User: A tryptophan sits on a strand of my target, a TnsA endonuclease N-terminal domain-containing protein from Rhizobiaceae. How does this 64-residue minibinder fit around it?

Target: MDVDDKVVAWCCRPYGLDDVLLDIGWKGPPPDFLATYADGRDVYLHAVEDEGDPEVTEAAACRRIWHRFVTASDIRSGHRLQNAKDLLRYSGYRTPLGDRIRLLAALEQEGSATVAECLSVFREVNPMAGLSSLILHRFVTVDLDAELLAPHTEVRIFRK

Starting binder: RRSAWRSFDAEESGLSPEEVLLRFLVYIGLFLDFRAEMRENGIDLDDEEELFARFVREVGDDYV

Here is the predicted structure of the unmutated complex.
Amino acid sequence: MDVDDKVVAWCCRPYGLDDVLLDIGWKGPPPDFLATYADGRDVYLHAVEDEGDPEVTEAAACRRIWHRFVTASDIRSGHRLQNAKDLLRYSGYRTPLGDRIRLLAALEQEGSATVAECLSVFREVNPMAGLSSLILHRFVTVDLDAELLAPHTEVRIFRK
Amino acid sequence: RRSAWRSFDAEESGLSPEEVLLRFLVYIGLFLDFRAEMRENGIDLDDEEELFARFVREVGDDYV
């Protein structure tokens, strides 16, 4: 998913594209998702294995409706999907304030640190849960695309 | 516009924006995997609403 803006909400099987699909005689499925971005855009999505049909996106645009196809290749490319699954295992964990302050101070001093080095800083929570929570809440960042998360992966302070 | 099935909202759920985005990516991937598996097993895909309903019941609800 190549998105510079943050998706802040999404839903399954929206109803709002029916007129567009009727206009072009679309024989395929209705949109699978509707994603809302932080800038307020609502984008209808078809998830497809190979290629979409640009006529759908063009017809939606004629009605001032945002639409795109998302392919299996888009979703599965690189390592982002597996890394997302790994981080989400710790969804809902909260990093204690002491652990957060120690990690951010270390990263401020050093510029970056490996995952292994970051894990050694945690005293009050399972280190992987603590680090994952800080990544998910955008206190720190890692590259989710280039490789599977590993002890050598570089961690940096998140910069807006 | 109305959601027919399921929605995720960062403010309503207490999830961070990154959690919402990554959950979305995983959910899309699970749906694509489910649809491919149904096709591979020769299960009828003609009824798109039923396909999606089965996905939600069998995979999607367990994920979220």

Model: That tryptophan is target W10. A short binder strand pairs with its backbone, while the binder's first helix lays F24, Y27, I28 and L32 along a hydrophobic surface running from target W10 past F33 to A72. All structures and binding effects here are computed, not measured, and may be mistaken.

User: With that binder as the baseline, what do the replacements A10L and L32V do?

Model: Predicted affinity is much lower. Binder L32 reaches target A47, V48, A72 and I75, but the shorter valine keeps only A72, probably leaving this patch underfilled. Binder position 10 retains its backbone hydrogen bond to target V8.

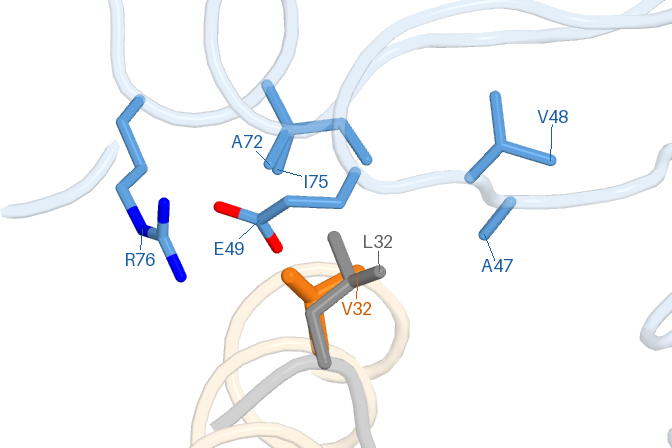
L32V near target A47, V48, A72 and I75, with the old side chain gray, the new one orange and target residues blue. These views use one predicted model apiece and draw its polar contacts as dashes; the discussion ignores those that don't recur across predictions.

User: What about E19S, Y27I and F52N?

Model: This mutant has lower predicted affinity. Isoleucine 27 still meets target W10 and F33 but misses C12, and asparagine 52 gives up the phenylalanine's contacts with target C12, R13 and F33. Losing these rings plausibly uncovers the patch. Serine 19 still touches target L136.

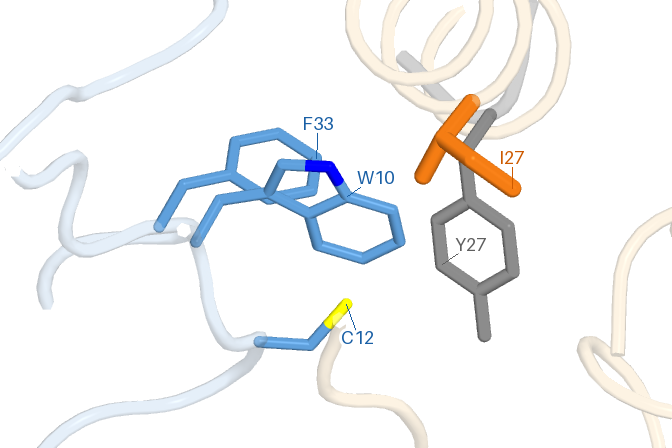
Y27I beside target W10, C12 and F33.

User: And E19Q, V20P and D33R?

Model: Predicted affinity falls far lower, and the binder cannot be placed reliably. Proline may distort the helix where V20 meets target V8, and arginine puts a positive charge where D33 forms a salt bridge with target R76.

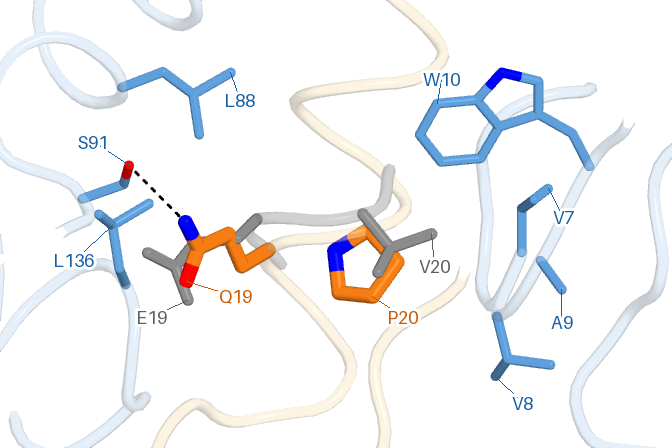
E19Q and V20P among target V7, V8, W10, S91 and L136.

User: How does a mutant with F8V, E19Q and I28K fare?

Model: Its predicted affinity is much lower, with no dependable model of the complex. Binder I28 lies against target F33 and I75, where burying a lysine's charge would probably be costly, though the other replacements may contribute.

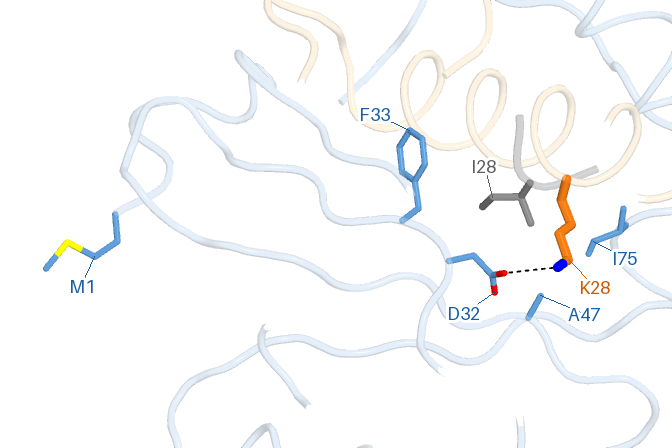
I28K near target D32, F33, A47 and I75.

User: What happens with R1E, A10R and L21M?

Model: Predicted affinity is about the same, so the baseline stays. Methionine 21 trades target V7 for D4 and D5, and glutamate 1 meets target Y15. Arginine 10 keeps the hydrogen bond to target V8, which runs through the backbone.

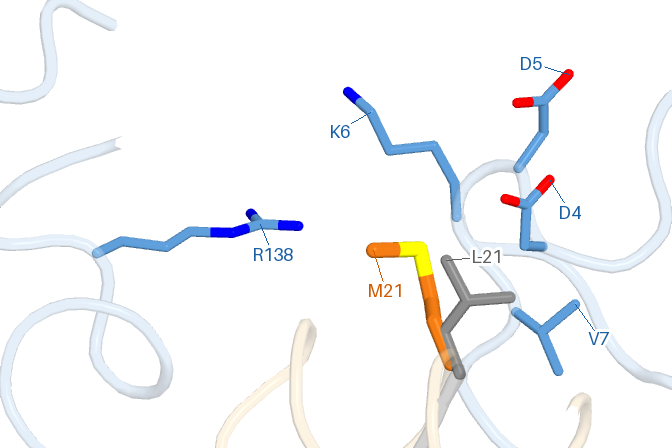
L21M alongside target D4, D5, K6 and V7.

User: And S3L with R6L?

Model: The pair gives lower predicted affinity. Leucine 3 drops serine's contact with target C11, while leucine 6 keeps the backbone bond to target C12 and also rests against it. Binder W5 loses target C12 and binder F52 loses target F33, suggesting the neighbors are disturbed.

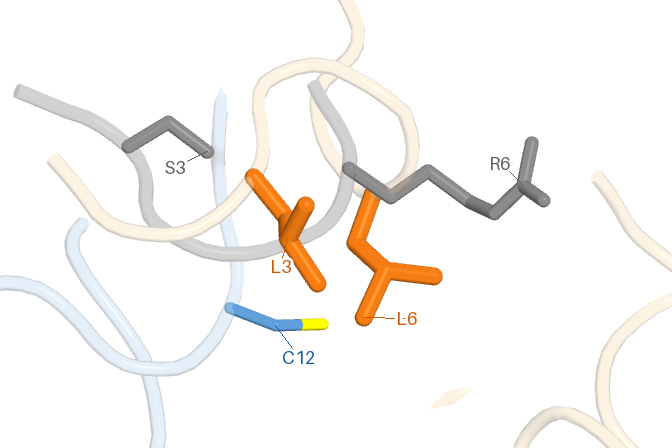
S3L and R6L with target C12, the old binder overlaid on the new pose.

User: What comes of A4P and I28A?

Model: Affinity is predicted to be lower. Proline 4 leaves target R13 and Y15 and only grazes C12. Alanine 28 still touches target F33 and I75, but probably fills less space, and nearby binder F31 loses target F33.

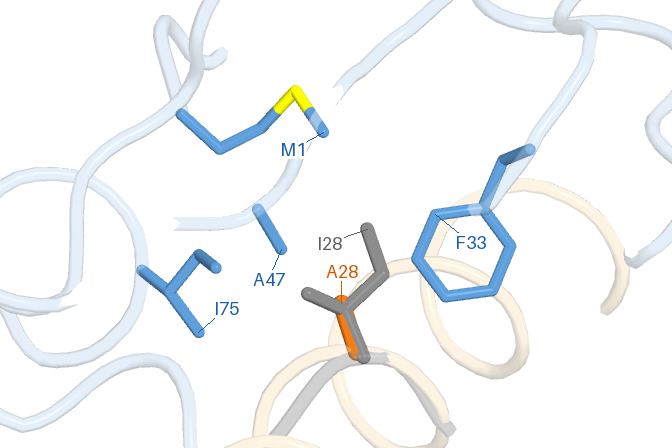
I28A near target F33, A47 and I75.

User: How about R2S and L32E?

Model: Predicted affinity is far lower, and no trustworthy pose emerges. Binder R2 only brushes the target, so the likelier cause is a carboxylate entering the nonpolar patch of target A47, V48, A72 and I75.

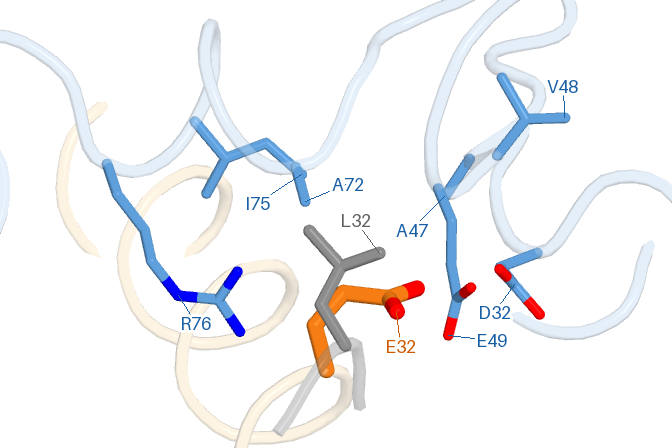
L32E amid target A47, V48, E49, A72 and I75.

User: And F24Y together with L32A?

Model: These leave predicted affinity much lower. Alanine 32 hardly reaches target I75 and R76, vacating the leucine's patch. Tyrosine 24 keeps most of the phenylalanine's partners but exchanges target F33 for D4. Its hydroxyl cannot be judged separately.

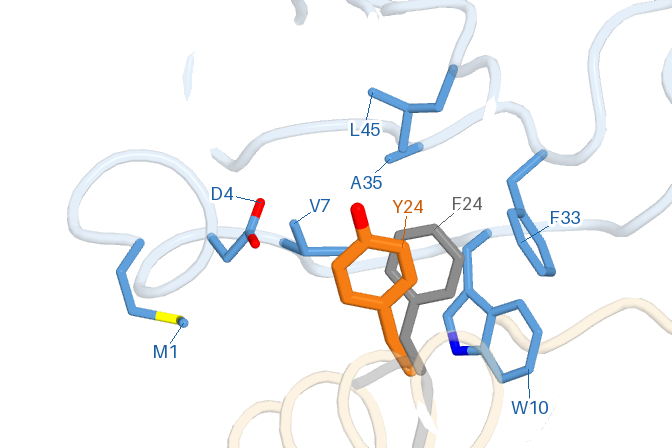
F24Y among target D4, V7, W10, F33, A35 and L45.

User: What do F8Y, L22G and F24I do?

Model: The mutant's predicted affinity is far lower, and its pose shifts. Glycine 22 abandons target A84, L88 and L144, while isoleucine 24 retains only target W10 and F33. Tyrosine 8 makes its backbone bond to target A9 instead of W10. With less hydrophobic bulk, the helix probably seats poorly.

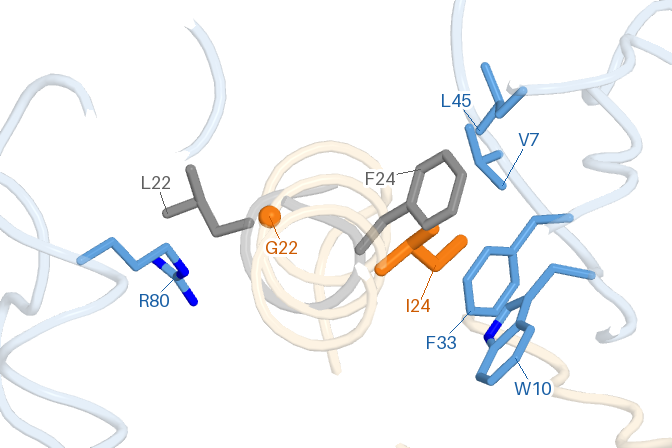
F24I and L22G with target V7, W10, F33, L45 and R80, the old binder overlaid on the new pose.

User: What about L15D and L22I?

Model: Lower predicted affinity results. Isoleucine 22 keeps target A84 and L88 but misses L144, perhaps because it branches closer to the backbone. Neither residue at binder position 15 touches the target consistently.

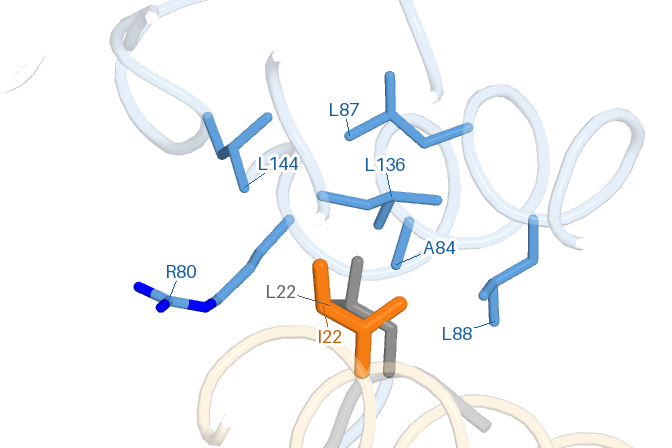
L22I near target A84, L87, L88 and L144.

User: And F8H, G14E and F24I?

Model: Predicted affinity ends up much lower, with the binder's placement uncertain. Isoleucine again replaces the ring spanning target V7, W10, F33, A35 and L45, a plausible cost. Histidine beside target W10 or the loss of a flexible loop glycine could also matter.

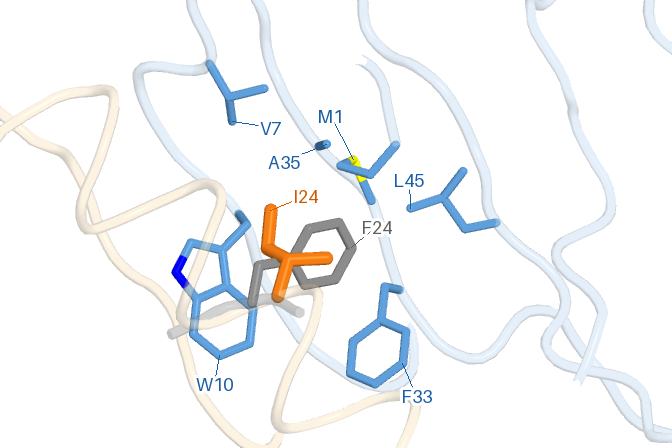
F24I by target V7, W10, F33, A35 and L45.

User: How do F8V and R57E fare?

Model: Predicted affinity is higher, and this mutant becomes the baseline. Valine 8, a good strand former, keeps both the backbone bond and the contact with target W10, and binder V20 gains a hydrogen bond to that tryptophan. Position 57 has no lasting target contact either way, but its share cannot be separated. The earlier loss involving F8V probably reflects its companion replacements.

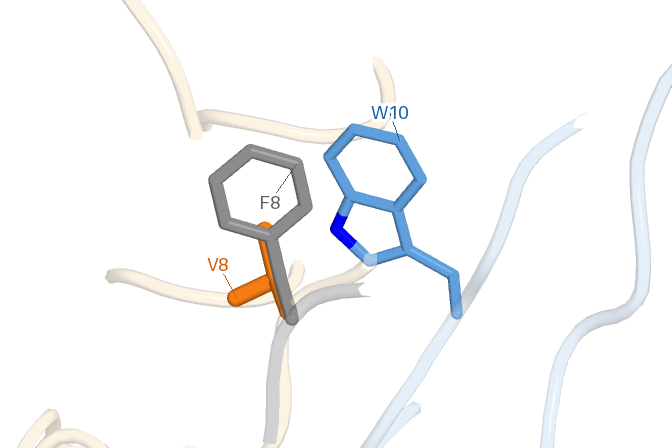
F8V next to target W10.

User: What happens on adding D9S, V56A and E58R?

Model: They give higher predicted affinity and join the baseline. Serine 9 only skims target V8 and A9, where aspartate rested on A9, and positions 56 and 58 stay off the interface. Binder R35 gains a salt bridge with target D32, and binder E49 meets target R13 as binder E48 loses a hydrogen bond there. The benefit may be indirect.

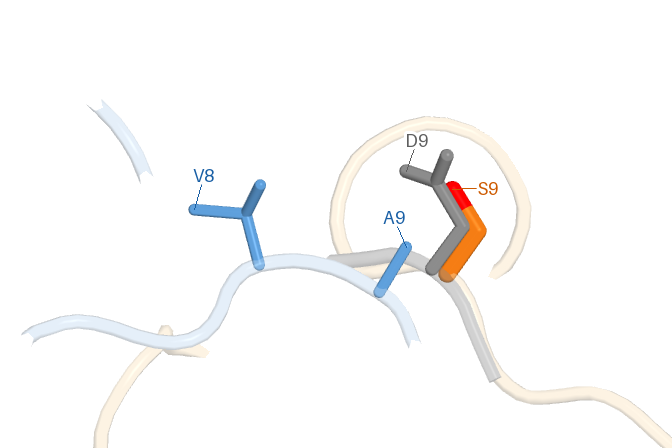
D9S beside target V8 and A9.

User: And E11R, G29A and L45P?

Model: There is little change in predicted affinity, so the baseline stands. Alanine 29 rests on target L81, which glycine only brushes, while binder positions 11 and 45 make no persistent contact.

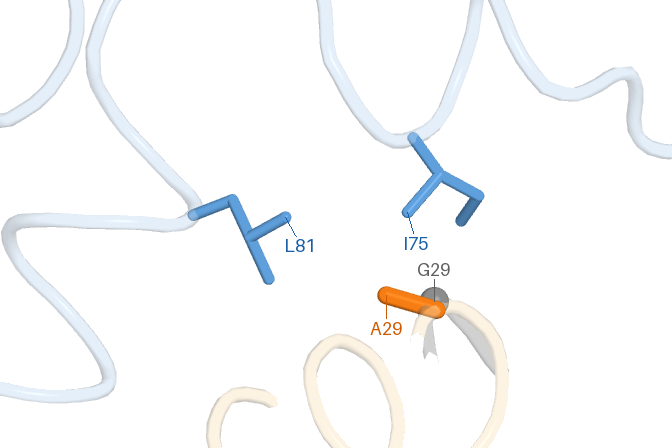
G29A near target I75 and L81.

User: What about R1M with L45P?

Model: Predicted affinity holds roughly level, and neither is kept. Methionine 1 reaches target A9, where arginine has no stable partner, but a contact from a chain end may be too mobile to matter. Proline 45 stays off the interface.

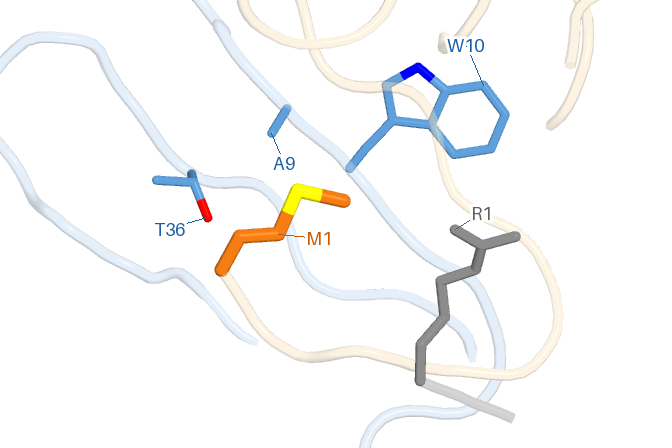
R1M with target A9, W10 and T36, the old binder overlaid on the new pose.

User: And S9Y, P17M and V64F?

Model: For this mutant, predicted affinity is lower. Each larger side chain makes firmer contact: tyrosine 9 with target A9, methionine 17 with target K6 and V8, and phenylalanine 64 with target W10. However, binder V20 loses its hydrogen bond to target W10, and removing proline may unsettle the start of the helix.

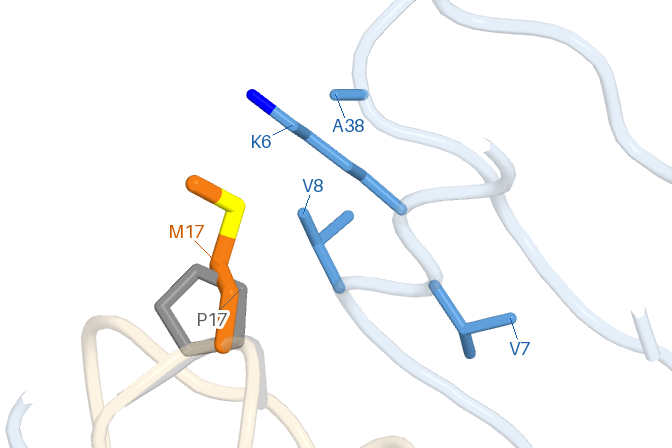
P17M near target K6, V7, V8 and A38.

User: Which design comes out best, and what does this target want?

Model: The best carries F8V, D9S, V56A, R57E and E58R, with a confidently modelled interface and much higher predicted affinity than the start.

Final binder: RRSAWRSVSAEESGLSPEEVLLRFLVYIGLFLDFRAEMRENGIDLDDEEELFARFAERVGDDYV

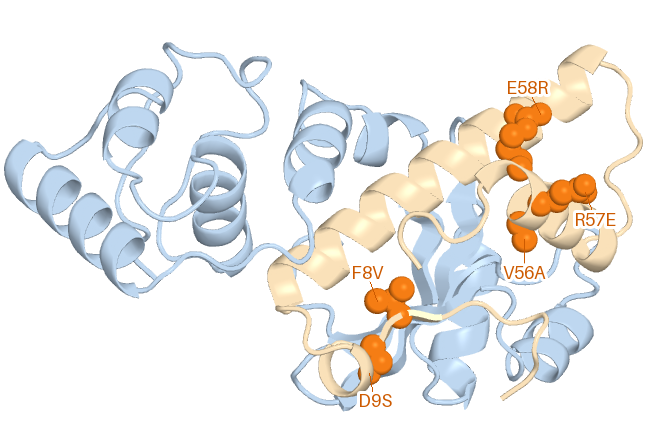
The whole final complex, with the target pale blue, the binder pale orange and side chains that differ from the start as orange spheres.

Model: The predictions favor a binder strand whose positions 6, 8 and 10 pair with the backbone of target C12, W10 and V8, with valine suiting position 8. They favor aromatic rings at binder 24, 27 and 52 around target W10, C12 and F33. Full-sized aliphatic side chains suit the rest of the core: binder L22 against target A84 and L88, binder I28 against target F33 and I75, and binder L32 against target A47, V48 and A72. At the rim, the best model pairs binder E18, D33 and R35 with the opposite charges of target R138, R76 and D32.

Because the replacements come in groups, individual effects remain inferences. The predictions weigh against shrinking the core side chains, placing charges at binder 28 or 32, and combining proline at 20 with a reversed charge at 33. Extra hydrophobic contacts at the edges bring no predicted gain in these mutants.